Improving a helical minibinder against a LexA-like domain protein

The target is a protein from candidate-phyla bacteria, annotated as containing a LexA repressor DNA-binding domain. The sequence used may be just one domain of it.

Target sequence: MKQQTNKNNYWNEPIMKDGLLVEISPVDWQTLTALAAYINEQGKCSPSLEDLCAVLGLADIASVSKRLSKLEKKTFEGLPVVTINRSKKLNNKGVWVYSNNKYQLHPAILTIFSLSLARKSHQTSRGD

The site is a mostly helical surface, where aromatic and aliphatic side chains lie among polar and charged ones. The binder, 63 residues long, faced it with two helices and the loop between them.

Starting binder: MEEIKKKVKAKEKVFITLMEEVLGSGEKSHAAIRRLVDVSLELLILVKEYYPELEKEERRERQ

The two are predicted to dock like this:
């Protein structure tokens, strides 16, 4: 008798079963995918607004900012879909400049986009 | 029904391949990411269409 659980993380199941798509529009989904393309192992990323314009095919940064503002107000299971930290820094010349926004994706969304976690699933704690 | 499931799984494989390529790349190509964004949306559309066909199959079997 064979009992093998070859269940991949199906892309659609958490989205459809948990009602995530009720909260997220297709435009929001495009924005989230663009952010996910830049994530690190902790689900954090910091692409520039210009990078997001380019990958989303938008004419200007204001359009990206509007999408991000709308997205940031949406929640799923009591957590924000994305957390956006905006900051300015004083550079070495004494001029205030905007730093790239720092983004943190919702855990459920990170799971959908983080294929490297699936590829590292048998990676256990090791002495190295 | 089975055709829709196959289309979803095929698109999902393309998405996973593109996502692995983008995440594994040290340099982020805007063209590659735009392609990933397009495929992600296509997959979303297919998934939304799939549920109505499943509902019709359940109704037919309950007759």
């Amino acid at each position: 008798m064979k009992q093998q659980t070859n269940k991949n993380n199906y892309w659609n199941e958490p989205i459809m079963k948990d009602g995530l798509l009720v909260e997220i529009s297709p435009v929001d989904w495009q924005t989230l995918t663009a952010l996910a393309a830049y994530i690190n192992e902790q689900g954090k990323c910091s692409p520039s607004l210009e990078d997001l314009c380019a990958v989303l095919g938008l004419a200007d940064i204001a359009s990206v900012s509007k999408r991000l503002s709308k997205l940031e107000k949406k929640t799923f299971e009591g957590l924000p879909v994305v957390t956006i930290n905006r900051s300015k820094k004083l550079n070495n010349k004494g001029v205030w400049v905007y730093s790239n926004n720092k983004y943190q994706l919702h855990p459920a969304i990170l799971t959908i986009f983080s294929l490297s976690l699936a590829r590292k699933s048998h990676q256990t704690s090791r002495g190295d | 029904m089975e055709e829709i499931k196959k289309k979803v799984k095929a698109k999902e494989k393309v998405f996973i391949t593109l996502m692995e390529e983008v995440l594994g790349s040290g340099e982020k190509s805007h063209a590659a990411i735009r392609r990933l964004v397009d495929v992600s949306l296509e997959l979303l559309i297919l998934v939304k269409e799939y549920y109505p066909e499943l509902e019709k199959e359940e109704r037919r079997e309950r007759q």

All structures and binding effects described here were predicted by computer, with no experimental measurements behind them. Each mutant carried two mutations and was compared with the best design so far, initially the starting binder.

Mutant 1. L41F and V47T changed the binder's second helix, where Leu41 touched target Pro26 and Gln30, and Val47 touched target Trp11, Asn12 and Met16. Computed binding stayed about level, and the pair was not kept. Phe41 extended to target Val27, while Thr47 hydrogen-bonded to target Trp11 and traded its other neighbours for Leu21. The extra contacts brought no net benefit, perhaps because a partly buried hydroxyl must pay for the water it sheds.

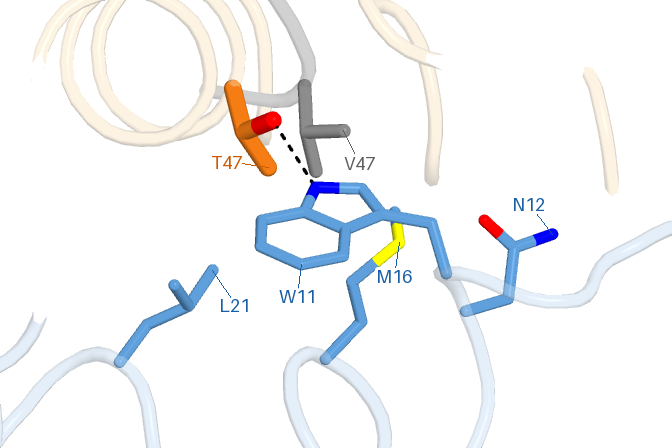
V47T is shown with target Trp11, Asn12, Met16 and Leu21, with the old side chain gray, the new one orange and target residues blue. In every panel, a dashed line is a polar contact in that particular model; some don't hold up in repeat predictions, and the text doesn't count them.

Mutant 2. E20R replaced a first-helix glutamate with no steady target contact, and R34Y a second-helix arginine lying against target Ala54 and Val55. The mutant was about as likely to bind, by the model, and was set aside. Arg20 reached target Leu117, and Tyr34 covered target Val55, Leu56 and Gly57. The ring may simply have replaced the nonpolar surface that arginine's long stem had supplied.

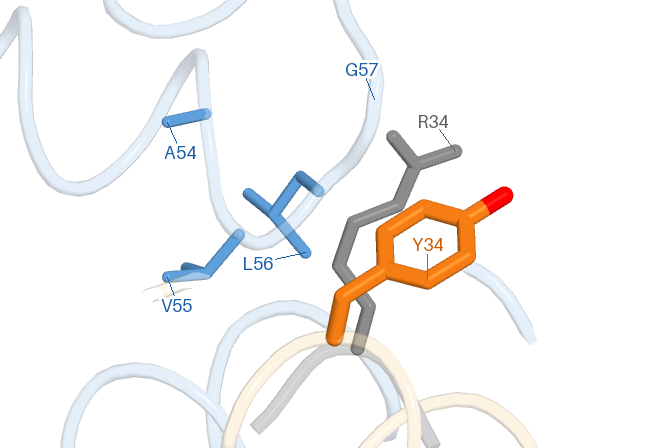
R34Y is shown with target Ala54, Val55, Leu56 and Gly57.

Mutant 3. F15W and V22Y enlarged two residues of the binder's first helix. Phe15 sat against target Trp11 and Phe113, and Val22 against target Ala37. Computed binding went down sharply, so both were discarded. Trp15 kept the same partners and Tyr22 added a hydrogen bond to the backbone of target Ala37, but binder Met19 lost target Ala36 and binder Lys28 lost target Tyr38. One or both larger rings probably pushed neighbouring residues away from the target.

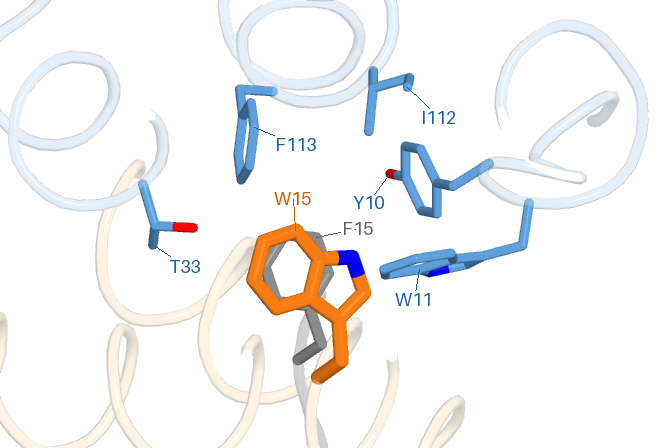
F15W is shown with target Tyr10, Trp11, Thr33, Ile112 and Phe113.

Mutant 4. E12Q and Y51F were conservative mutations. Binder Glu12 touched target Trp11 and hydrogen-bonded to its backbone, while binder Tyr51 rested on target Met16. Predicted binding hardly moved, and neither was adopted. Gln12 and Phe51 kept the same neighbours, though the hydrogen bond disappeared. That bond and the tyrosine hydroxyl both seemed dispensable.

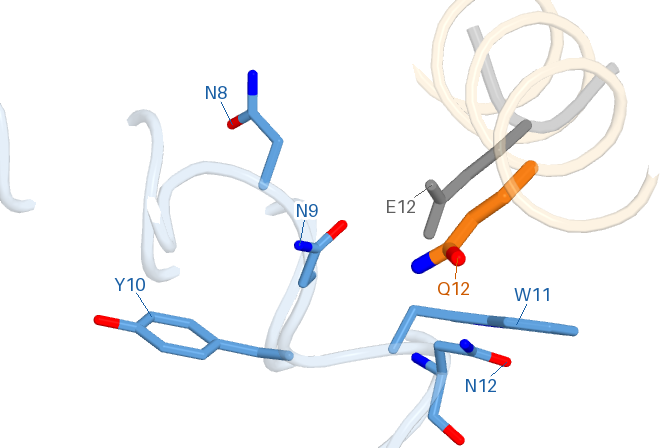
E12Q is shown with the target stretch from Asn8 to Asn12, including Trp11.

Mutant 5. S40A and K48H lay in the binder's second helix. Ser40 hydrogen-bonded to target Trp29 and Thr33, and Lys48 leaned on target Leu21. The pair was predicted to improve binding and became the best design so far. Ala40 still touched target Thr33, and His48 hydrogen-bonded to the target backbone at Leu21, Val22 and Ile24. Binder Phe15 also gained target Trp29, and binder Leu23 gained target Phe113. Histidine may have anchored the helix to exposed backbone groups, while alanine favors helices and is easier to bury than serine. Their separate contributions were not resolved.

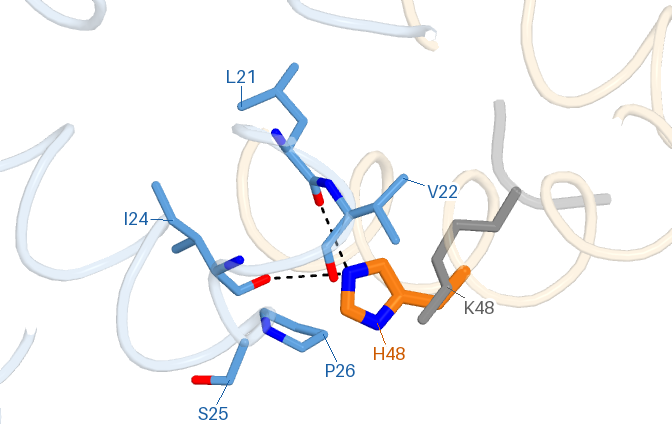
K48H is shown with target Leu21, Val22, Ile24, Ser25 and Pro26.

Mutant 6. F15H and E20D were made with Ala40 and His48 in place. Binder Phe15 now lay against target Trp29 and Phe113, and binder Glu20 formed a salt bridge with target Arg119. This mutant was far less likely to bind, by the model, and was dropped. His15 touched target Trp11 and Phe113 but not Trp29, and the shorter Asp20 lost the bridge, only grazing target Ser116 and Lys120. Placing a polar ring among aromatics was a plausible cost, though the lost bridge could have contributed.

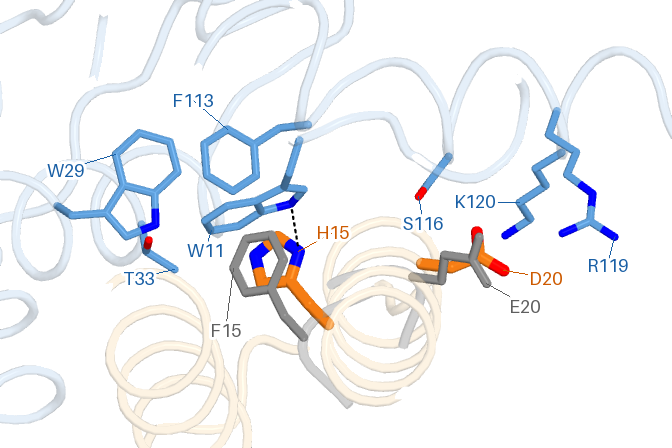
F15H and E20D are shown with target Trp11, Trp29, Thr33, Phe113, Ser116, Arg119 and Lys120.

Mutant 7. H30N and E58D both altered the binder's second helix. His30 hydrogen-bonded to target Asp51 and touched Ala54 and Val55, whereas Glu58 had no lasting target contact. Computed binding went down, and the pair was rejected. Asn30 retained only target Val55, and Asp58 remained out of contact. Asparagine may have been too short to reach the target's carboxylate.

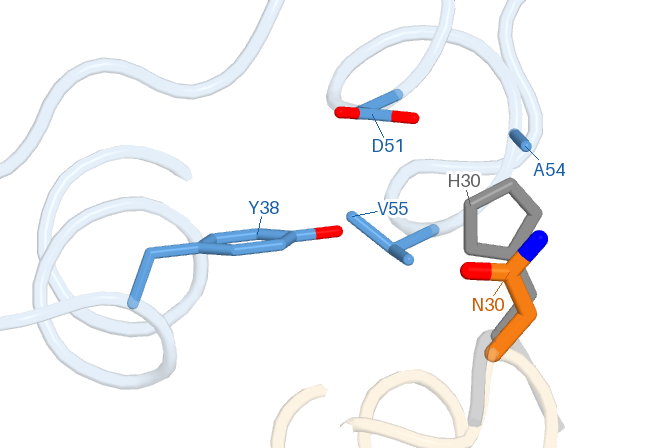
H30N is shown with target Tyr38, Asp51, Ala54 and Val55.

Mutant 8. G24E accompanied H30N this time. Binder Gly24 brushed target Lys120, and His30 held target Asp51, Ala54 and Val55 as before. The combination was predicted to impair binding and was not carried forward. Glu24 found no steady partner, and Asn30 again kept only target Val55. A similar decline with two different companion mutations pointed to H30N as the likely cause.

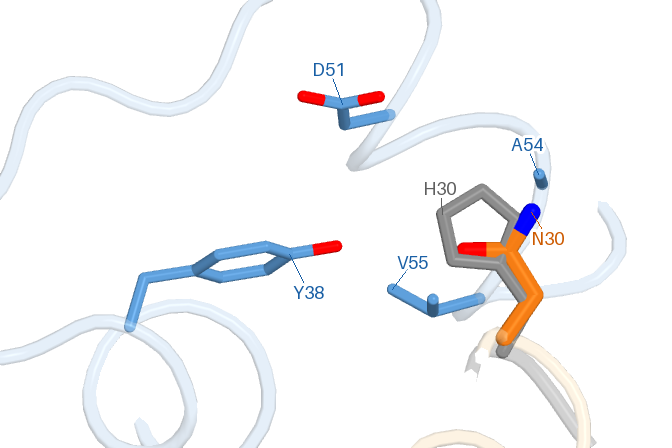
H30N in this mutant is shown with target Tyr38, Asp51, Ala54 and Val55.

Mutant 9. E12K and E20K reversed two charges on the binder's first helix. Glu12 touched target Tyr10 and hydrogen-bonded to Trp11, and Glu20 paired with target Arg119. Computed binding went down steeply, and both were abandoned. Lys12 hydrogen-bonded to target Asn12 instead, Lys20 lay against target Lys120, and binder Leu23 lost target Phe113. Charge repulsion may have contributed, but Arg20 had been tolerated in mutant 2, so a positive charge at position 20 was not a sufficient explanation.

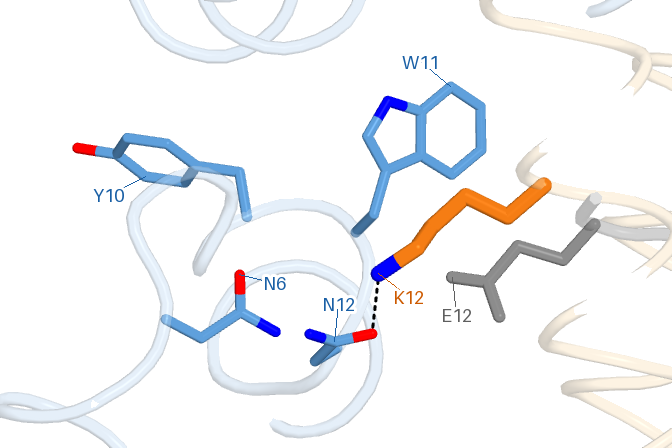
E12K is shown with target Asn6, Tyr10, Trp11 and Asn12.

Mutant 10. H30K and R34V replaced binder His30, the partner of target Asp51, and binder Arg34, which touched target Val55. By the model, the mutant was neither more nor less likely to bind, and it was not retained. Lys30 formed a salt bridge with target Asp51, and both new residues touched target Val55. Unlike asparagine, lysine reached the acid, which supported the idea that this link mattered.

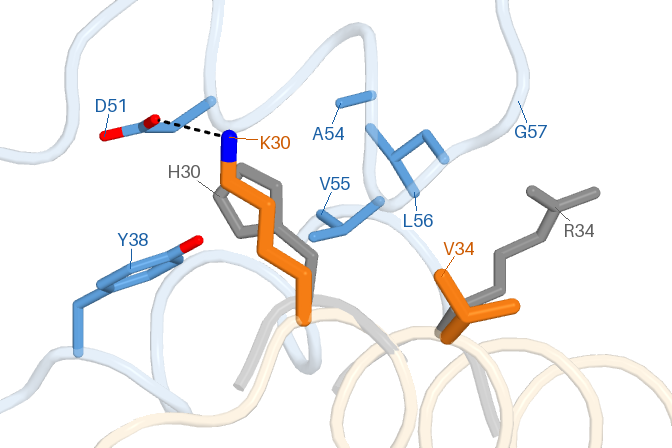
H30K and R34V are shown with target Tyr38, Asp51, Ala54, Val55, Leu56 and Gly57.

Mutant 11. K28Y changed the binder's loop, where Lys28 touched target Tyr38 and hydrogen-bonded to the backbone of Ala37. L41V shortened a leucine spanning target Pro26, Val27 and Gln30. Together they were predicted to impair binding and were discarded. Tyr28 kept target Tyr38 without the hydrogen bond, and Val41 reached only target Gln30. Either loss could have been responsible, as could valine's poorer fit to helical geometry.

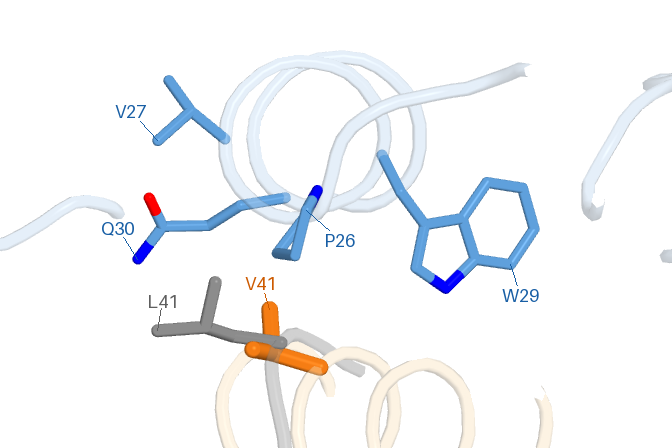
L41V is shown with target Pro26, Val27, Trp29 and Gln30.

Mutant 12. M19F and L44Y put a ring on each binder helix. Met19 touched target Phe113 and Ser116, while Leu44 sat among target Leu21, Ile24, Pro26 and Trp29. Computed binding went down, so neither was kept. Phe19 met target Ala36, Phe113 and Leu117, and Tyr44 hydrogen-bonded to the target backbone at Leu21 and Ile24. However, binder Phe15, Leu23 and Leu41 lost target Trp29, Phe113 and Val27, respectively. As in mutant 3, added bulk seemed to gain local contacts at its neighbours' expense.

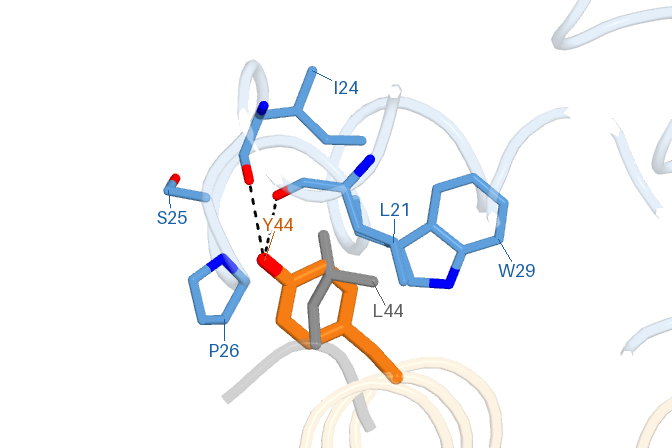
L44Y is shown with target Leu21, Ile24, Ser25, Pro26 and Trp29.

Mutant 13. K28R replaced the binder's loop lysine beside target Ala37 and Tyr38. V37I lengthened a binder valine surrounded by target Gln30, Thr33, Ala34 and Leu56. The mutant was less likely to bind, by the model, and was dropped. Arg28 preserved lysine's contacts, and Ile37 exchanged target Leu56 for Val55, but binder Phe15, Leu23 and Leu41 lost the same partners as in mutant 12. One extra carbon in a snug spot may have shifted the binder, although K28R could not be excluded.

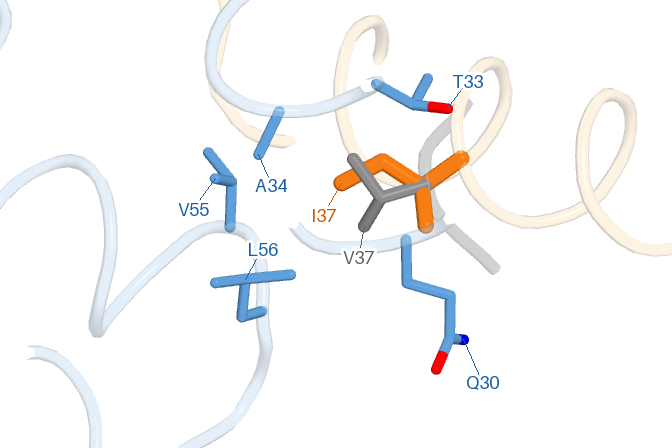
V37I is shown with target Gln30, Thr33, Ala34, Val55 and Leu56.

Mutant 14. K9L changed a binder lysine with no regular target contact, and L41E placed a charge where leucine met target Pro26, Val27 and Gln30. Computed binding was essentially unchanged, and the pair was left behind. Leu9 stayed clear of the target, while Glu41 still touched target Pro26 and Gln30. Leucine, phenylalanine and glutamate all reached Pro26, unlike valine, suggesting that reach mattered more here than hydrophobicity.

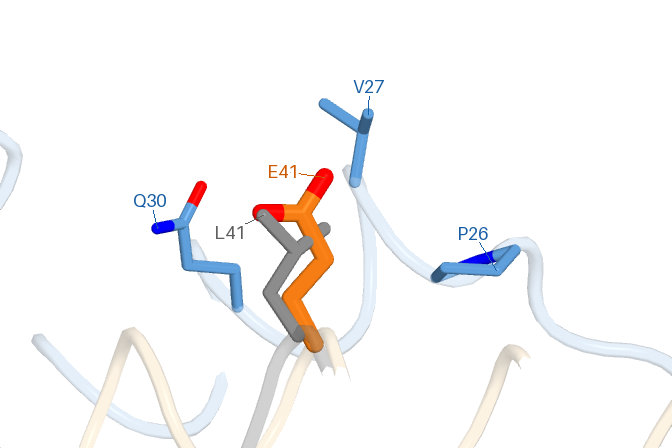
L41E is shown with target Pro26, Val27 and Gln30.

Mutant 15. L44S shrank the binder leucine lying among target Leu21, Ile24, Pro26 and Trp29. P52A replaced a second-helix proline with no steady target contact. Computed binding went up, making this the best design so far. Ser44 touched only target Pro26 and Trp29, and Ala52 made no lasting contact. Elsewhere, binder Glu12 let go of target Trp11, binder Val8 picked it up, and binder Phe15 gained target Ile15 and Thr33. The smaller residue may have let the binder settle differently, or removing proline may have relaxed the helix; neither mutation was tested alone.

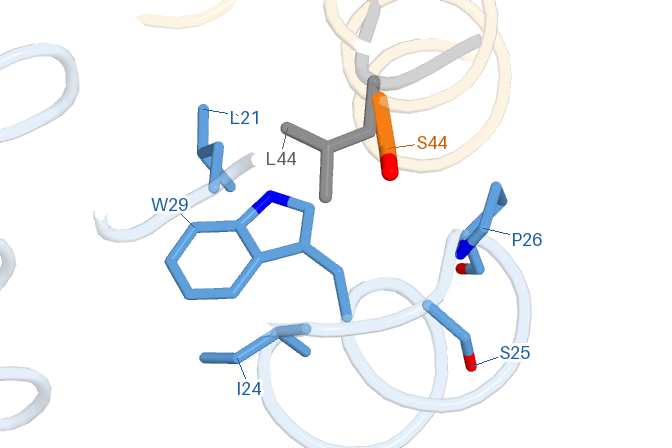
L44S is shown with target Leu21, Ile24, Ser25, Pro26 and Trp29.

Mutant 16. E20D and H48N were added to that design. Binder Glu20 now made a backbone hydrogen bond with target Lys120, while binder His48 bonded to the target backbone at Leu21 and Ile24 and touched Val22 and Pro26. No clear change in binding was predicted, and the pair was not adopted. Asp20 rested against target Lys120, and Asn48 kept just the bond to target Leu21, which may have sufficed. Tolerance of Asp20 cast more suspicion on F15H in mutant 6, although the background differed.

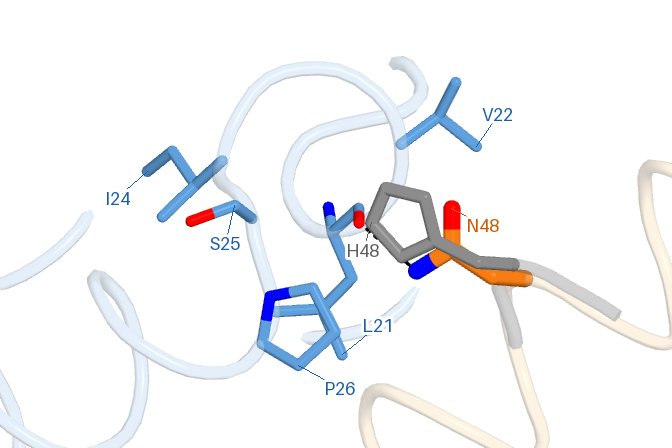
H48N is shown with target Leu21, Val22, Ile24, Ser25 and Pro26.

The best design overall was mutant 15, carrying S40A, L44S, K48H and P52A. It was far more likely to bind than the starting binder, by the model, and its interface was predicted with confidence.

Final binder: MEEIKKKVKAKEKVFITLMEEVLGSGEKSHAAIRRLVDVALELSILVHEYYAELEKEERRERQ

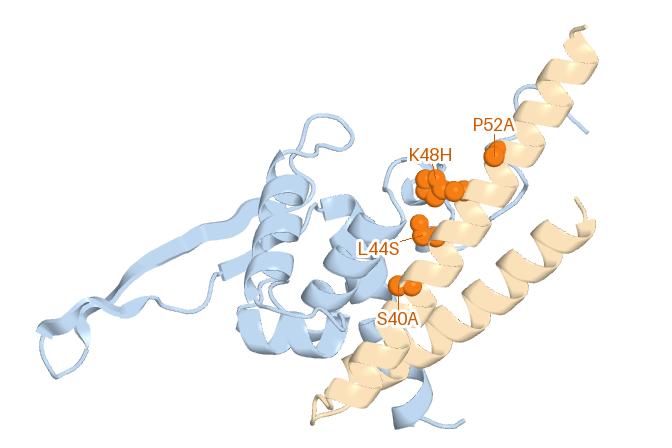
The whole final complex is shown with the target pale blue, the binder pale orange and the side chains that differ from the start as orange spheres.

Against this target, the predictions favored a nonpolar centre of closely matched size. Binder Phe15 lay among target Ile15, Trp29, Thr33 and Phe113, supported by binder Met19 and Leu23 at target Phe113. Binder Val22, Ile33 and Val37 covered the target helix from Gln30 to Tyr38. Small residues at binder positions 40 and 44, facing target Thr33, Pro26 and Trp29, were favored together with Ala52 in place of proline.

Around that centre, the predictions favored histidine or lysine at binder position 30 to reach target Asp51, and histidine or asparagine at 48 to bond with the target backbone near Leu21. Position 34 accepted varied side chains against target Val55, as did 41 when they reached target Pro26. Since every mutation was tested in a pair, the cautions remain inferences. The predictions argued against extra bulk at binder positions 15, 19, 22, 37 and 44, a polar ring at 15, asparagine at 30, lysines at both 12 and 20, and possibly replacing Lys28.